# Substitutions in a nanobody directed at a HEAT repeat protein

The starting design is a 116-residue nanobody (VHH) modelled against a largely helical site on a HEAT repeat domain-containing protein from Pseudomonadota.

Target sequence: MSPVNVDEWLNEILSRDAMTFEEAYWGERPPANEAVPRILQALTAPLDSYTRGKLIELLGECEDLSVLHVLEKELLSPDESMQFWASLSIDALNSLAPWQKSST

Starting nanobody: QVQLQESGGGLVQAGGSLRLSCAASGNVSDKMEFGWYRQAPGKEREFVAGIHKDFTAYADSVKGRFTISRDNAKNTVYLQMNSLKPEDTAVYYCAARVGPSAPAYWGQGTQVTVSS

Numbering runs sequentially along each chain, not by an antibody scheme. All structures and effects on binding are computational predictions rather than measurements.

The nanobody's CDR2 lies along a target helix: His52, Phe55 and Ala57 pack around target Phe84, and Lys53 pairs with target Asp91. Framework residues Tyr37, Glu44 and Arg45 meet target Asp17 to Met19, while Phe47 rests on target Tyr50 and Trp85. In CDR3, Arg97 forms salt bridges with target Glu22 and Glu57. Substituted residues below are always the nanobody's.

## Phe55Ile + Tyr58Trp + Arg97Phe

This mutant ranks far lower than the starting design. It has no reliable placement on the target, so its contacts are unknown. Losing the ring that lay against target Gln83, Phe84 and Ser87, or the charge at 97, may contribute.

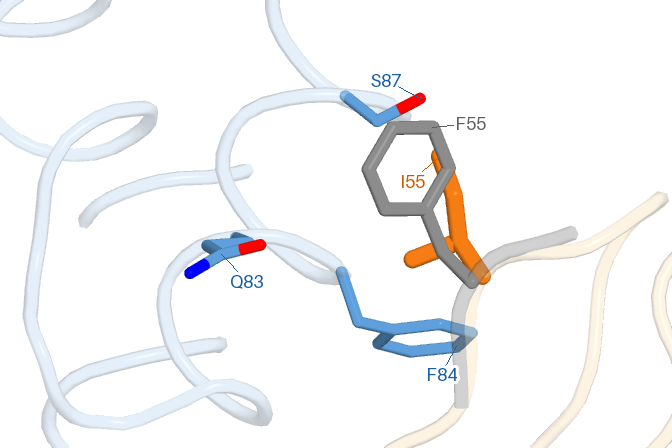
Phe55Ile beside target Gln83, Phe84 and Ser87, overlaid on the earlier pose, with the old side chain gray, the new orange and target residues blue. Each close-up shows one of several predicted models, with close polar atoms joined by dashes; the text goes by what most predictions agree on, which may be fewer bonds.

## Gly50Phe + Phe55Leu + Arg97Gln

The modelled interaction gets much weaker, and the docking is uncertain. The ring at 55 and charge at 97 are again removed, while a bulky side chain replaces a glycine that grazed target Phe84. Their effects cannot be separated.

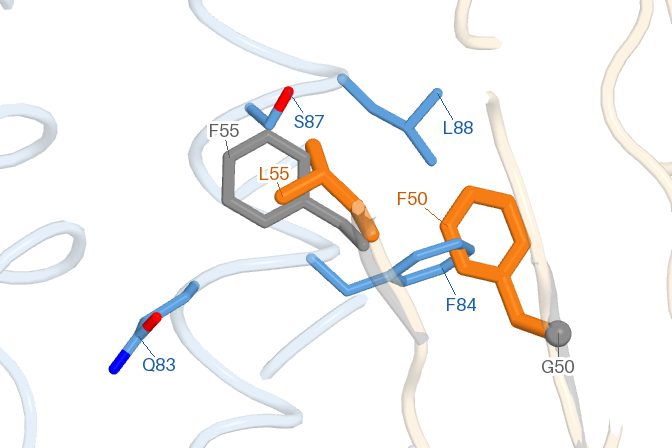
Phe55Leu and Gly50Phe, overlaid on the earlier pose, with target Gln83, Phe84, Ser87 and Leu88.

## Gly50Asp + Ala57Pro

Together these substitutions are expected to hurt considerably. No dependable pose emerges, but aspartate could place a charge beside the hydrophobic target Phe84, and proline could distort the backbone next to target Ser81.

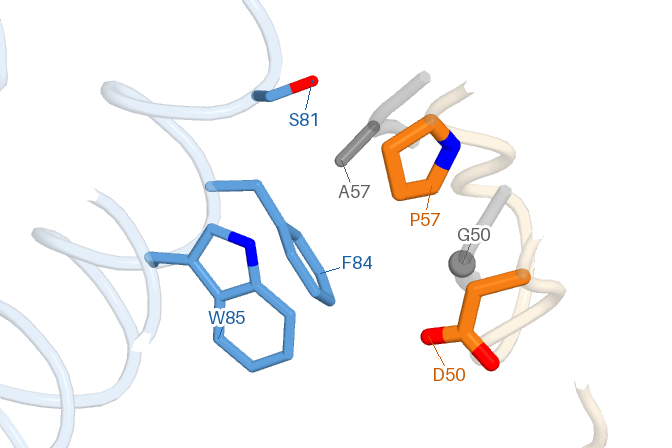
Ala57Pro and Gly50Asp with target Ser81, Phe84 and Trp85.

## Ala57Leu + Ser101Arg

Predicted affinity is much lower for this pair. Ala57 fitted against target Ser81 and Phe84, whereas Ser101 only brushed target Trp26. Crowding at 57 is plausible, though no trustworthy complex is available to show it.

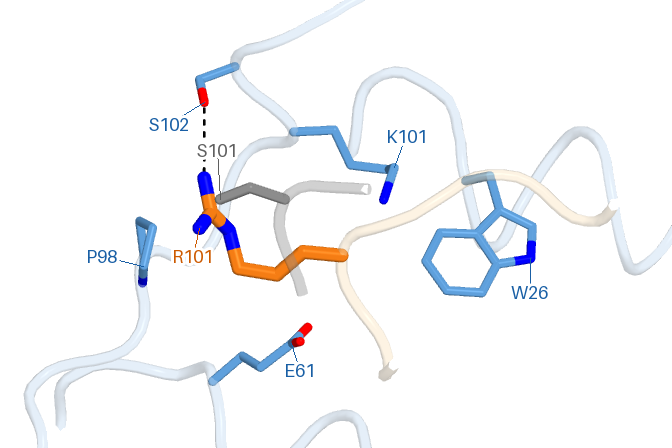
Ser101Arg with target Trp26, Glu61, Pro98, Lys101 and Ser102.

## Ala57Val + Pro100Gln + Ser101Lys

The mutant ranks lower. Its orientation is unresolved, leaving the fate of Pro100's packing on target Ala97 unknown. Like the preceding mutant, it enlarges residue 57 and makes 101 basic, so either change could be responsible.

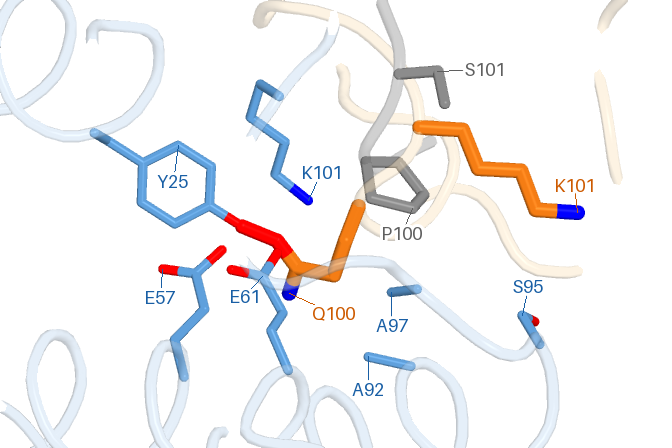
Pro100Gln and Ser101Lys with target Tyr25, Glu57, Glu61, Ala92 and neighbouring residues.

## Phe55Tyr + Ala57Gln + Tyr58Trp

This combination is expected to reduce affinity sharply. Again the nanobody finds no convincing position. Proline, leucine, valine and glutamine at 57 have all accompanied losses, suggesting limited room against target Ser81 and Phe84, although none is tested alone.

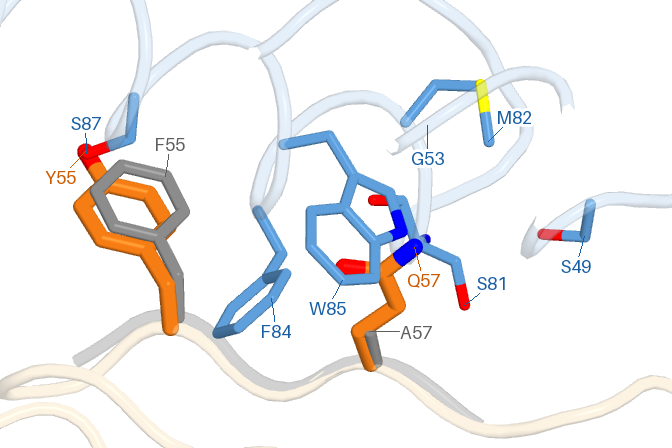
Phe55Tyr and Ala57Gln, overlaid on the earlier pose, with target Ser81, Phe84, Trp85 and neighbouring residues.

## Phe55Tyr + Thr56Arg + Arg97Lys

Predicted affinity is essentially unchanged, so the starting design remains the best so far. Tyr55 preserves the phenylalanine's packing and also reaches target Leu75, while His52 gains a hydrogen bond to target Ser87. Arg56 stays peripheral, and Lys97 holds neither of arginine's salt bridges steadily. Gains and losses may cancel, but tyrosine appears acceptable at 55.

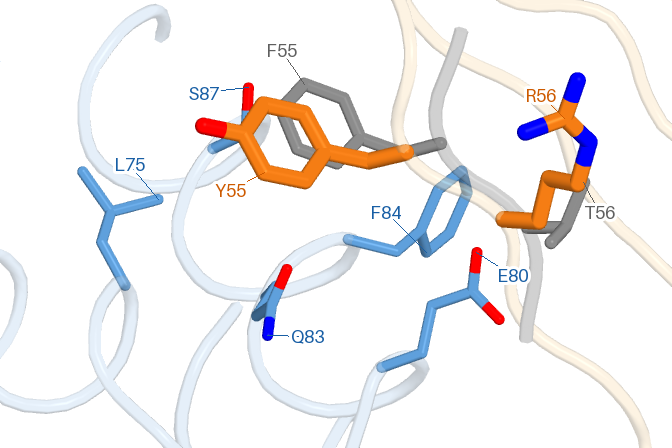
Phe55Tyr and Thr56Arg with target Leu75, Glu80, Gln83, Phe84 and Ser87.

## Pro100Arg

With Pro100Arg, the modelled interaction gets much stronger, and this mutant becomes the best design so far. Proline merely packed on target Ala97. Arginine forms salt bridges with target Glu57 and Glu61, packs on target Ala92, and hydrogen-bonds to target Tyr25 and the backbone of target Glu57 and Leu88. A long, positively charged hydrogen-bond donor appears well suited to this acidic patch. Elsewhere, nanobody Asp60 gains a hydrogen bond to the backbone of target Ser49.

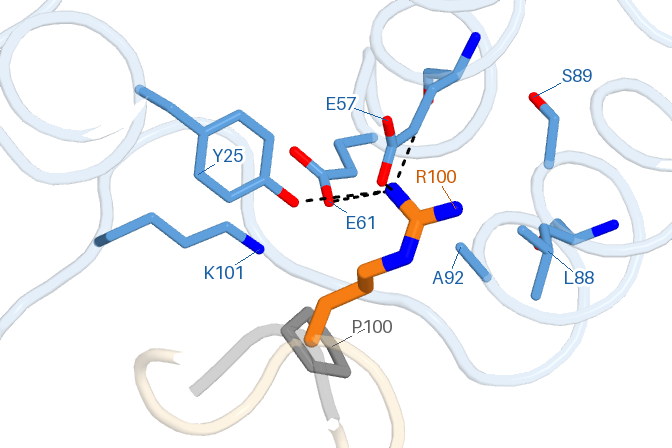
Pro100Arg with target Tyr25, Glu57, Glu61, Leu88, Ala92 and neighbouring residues.

## Asp30Pro

This mutant ranks about level with the best design so far and is not retained. Neither residue at this CDR1 position makes a lasting target contact.

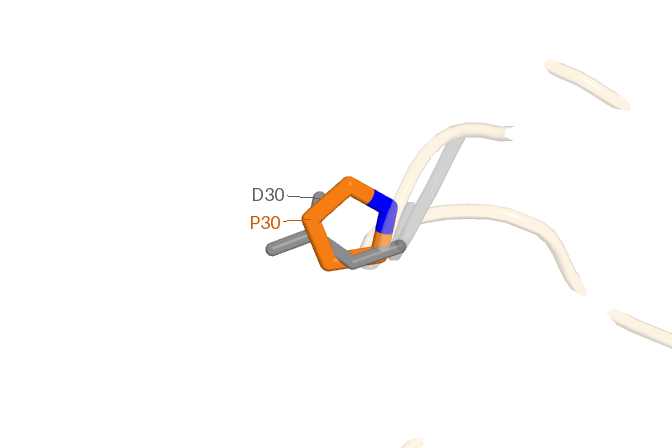
Asp30Pro, with no target residue close enough to be drawn.

## Tyr58Trp

Tryptophan is expected neither to help nor to hurt, and Tyr58 stays. The hydrogen bond to target Ser81 uses the nanobody's backbone and survives, although the salt bridge between nanobody Lys63 and target Asp79 disappears. The earlier losses involving Trp58 therefore probably arose from the accompanying substitutions.

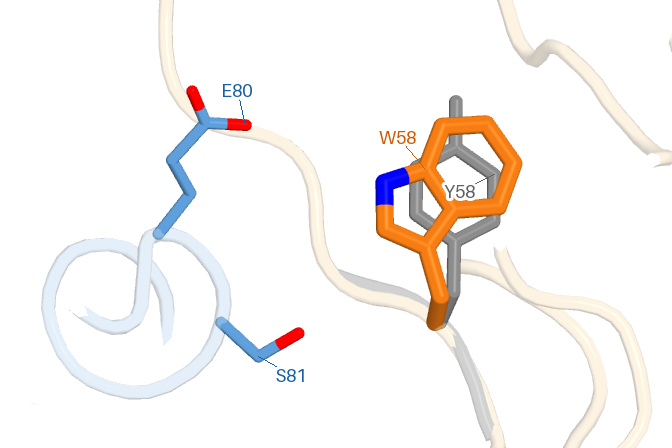
Tyr58Trp with target Glu80 and Ser81.

## Arg97Lys + Ala102Asp

Predicted affinity is lower, and the pair is discarded. Lys97 keeps the salt bridge to target Glu57 and avoids arginine's proximity to the like-charged target Lys54. Asp102, like alanine, scarcely meets target Trp26. These contacts do not explain the decline.

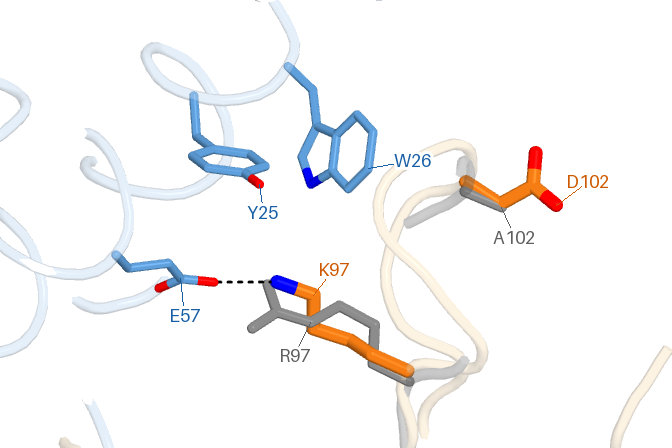
Arg97Lys and Ala102Asp with target Tyr25, Trp26 and Glu57.

## His52Tyr + Gly99Arg + Ala102Ser

These substitutions are expected to enhance affinity, and all are carried forward. Histidine packed on target Phe84 and Leu88; Tyr52 extends that packing to target Ser87 and Asp91 and hydrogen-bonds to the latter. Arg99 and Ser102 make only glancing contacts, so the larger ring is the likeliest contributor, though it is not isolated. Nanobody Arg97 regains its salt bridge to target Glu22, while Arg100 loses some contact with target Glu57 and Glu61.

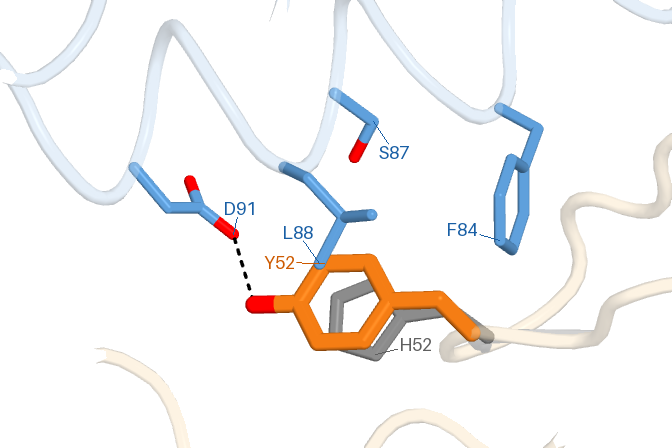
His52Tyr with target Phe84, Ser87, Leu88 and Asp91.

## Tyr52His + Tyr58Ser

The modelled interaction gets weaker, so both tyrosines stay. His52 still hydrogen-bonds to target Asp91 but no longer packs on it or on target Ser87, while Ser58 keeps the backbone bond to target Ser81. A new salt bridge from nanobody Glu46 to target Arg16 does not compensate. This supports a role for Tyr52's packing, although removing the ring at 58 may also matter.

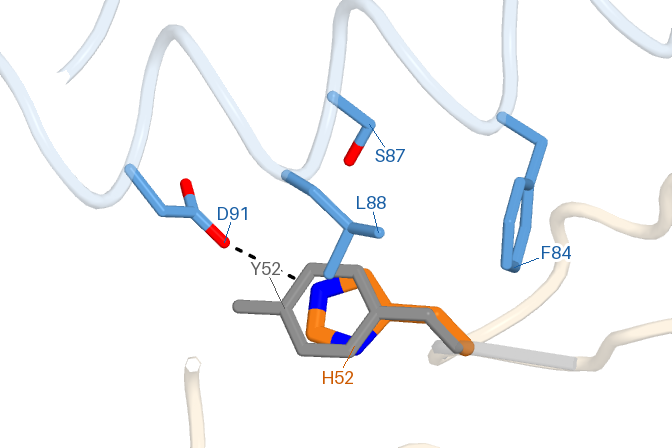
Tyr52His with target Phe84, Ser87, Leu88 and Asp91.

## Ile51Tyr + Ala104Phe

The pair ranks higher and becomes the best design so far. Phe104 packs against target Glu22, which alanine hardly reached, whereas Tyr51 remains as marginal to target Phe84 as isoleucine was. Nanobody Asp60 also recovers its intermittent bond to target Ser49. The added surface at 104 is a plausible cause, but an indirect effect of Tyr51 cannot be excluded.

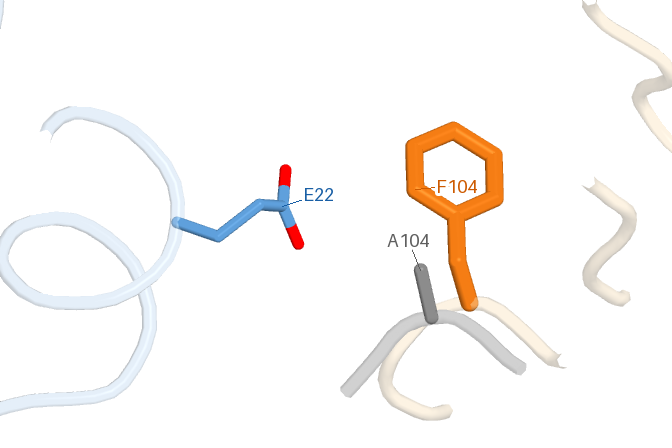
Ala104Phe with target Glu22.

## Arg97Lys

Alone, Arg97Lys leaves predicted affinity about the same, and arginine is kept. Lysine exchanges the salt bridge to target Glu22 for one to target Glu57, suggesting that either basic residue serves here. This casts suspicion on Asp102 in the earlier pairing, though that mutant had a different background.

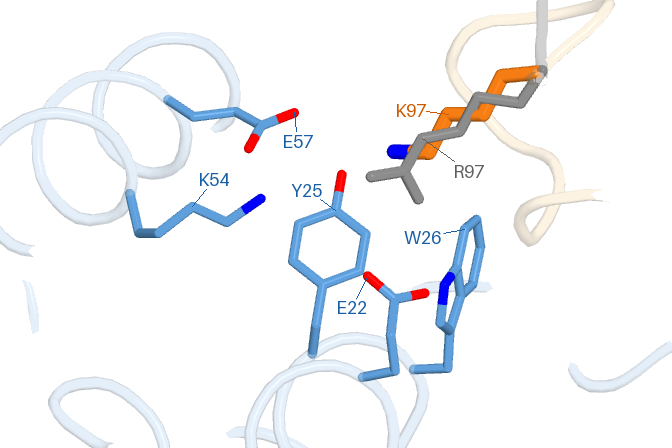
Arg97Lys with target Glu22, Tyr25, Trp26, Lys54 and Glu57.

## Arg100Pro

Restoring proline is expected to hurt, so Arg100 stays. By this stage arginine's only steady contact is a hydrogen bond to target Tyr25, which proline trades for packing on target Ala92. Nanobody Ser101 gains a hydrogen bond to target Glu61, but both Arg97 and Phe104 lose contact with target Glu22. Arg100 may thus help position the whole loop.

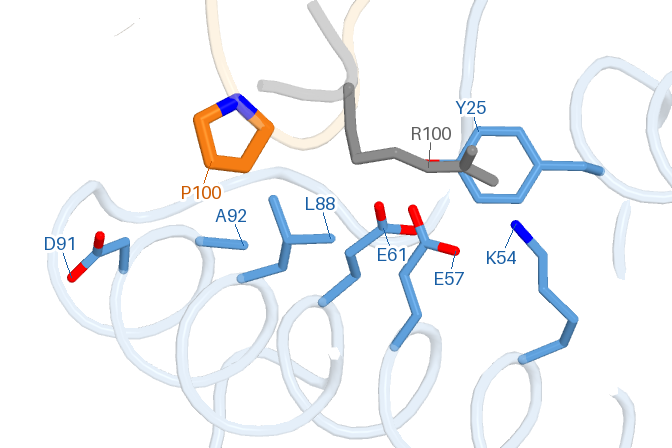
Arg100Pro with target Tyr25, Glu57, Glu61, Ala92 and neighbouring residues.

## Ser102Glu

The modelled interaction is little changed, and serine is retained. Glutamate likewise only skims target Trp26, and nanobody Arg97 loses its salt bridge to target Glu22 without evident cost. Negative charge alone is therefore an inadequate explanation for the earlier loss with Asp102.

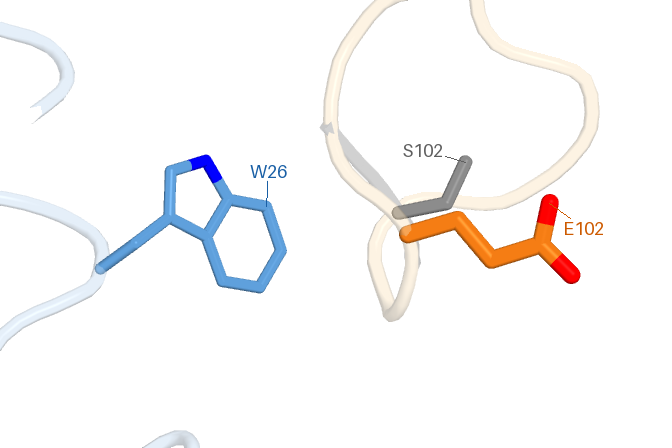
Ser102Glu with target Trp26.

## Arg99Ser

This mutant ranks about the same and is not adopted. Arg99 has come to pack on target Leu88, whereas serine makes no persistent contact. That packing seems dispensable, which further points to Tyr52 as the useful member of the trio that introduced Arg99.

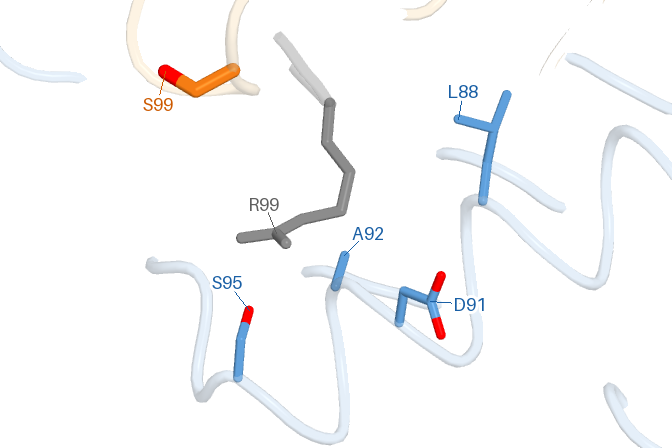
Arg99Ser with target Leu88, Asp91, Ala92 and Ser95.

## The resulting design

The best design overall carries Ile51Tyr + His52Tyr + Gly99Arg + Pro100Arg + Ala102Ser + Ala104Phe. It ranks far higher than the start, and its interface is predicted with confidence.

Final nanobody: QVQLQESGGGLVQAGGSLRLSCAASGNVSDKMEFGWYRQAPGKEREFVAGYYKDFTAYADSVKGRFTISRDNAKNTVYLQMNSLKPEDTAVYYCAARVRRSSPFYWGQGTQVTVSS

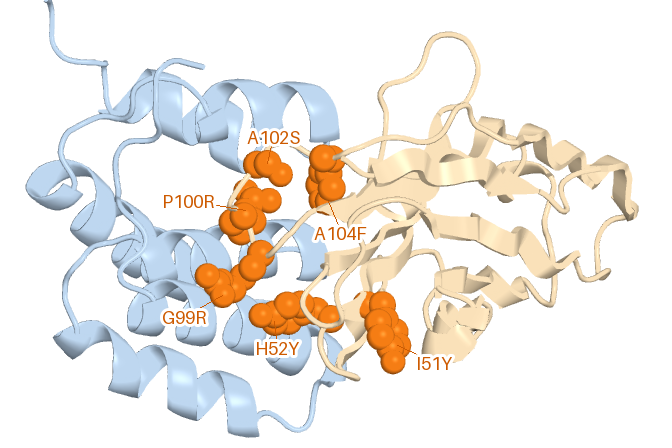
The final complex, with the target pale blue, the nanobody pale orange and side chains that differ from the start as orange spheres.

## What the target asks of a binder

The predictions favor aromatic side chains against the target helix bearing Phe84, Ser87 and Leu88: tyrosine at nanobody position 52 and phenylalanine or tyrosine at 55, with a small alanine at 57. In CDR3 they most clearly favor arginine at 100, near target Tyr25, Glu57 and Glu61. Either arginine or lysine suits 97, and phenylalanine at 104, introduced alongside Tyr51, packs on target Glu22. Lys53 and the framework contacts through Tyr37, Arg45 and Phe47 persist but are untested. Nanobody positions 30, 58, 99 and 102 tolerate at least some variation.

Proline at 100 is disfavored. Replacing Gly50 or Ala57, making 101 basic, or removing the ring at 55 and the charge at 97 also appears risky, although that evidence comes entirely from combined substitutions.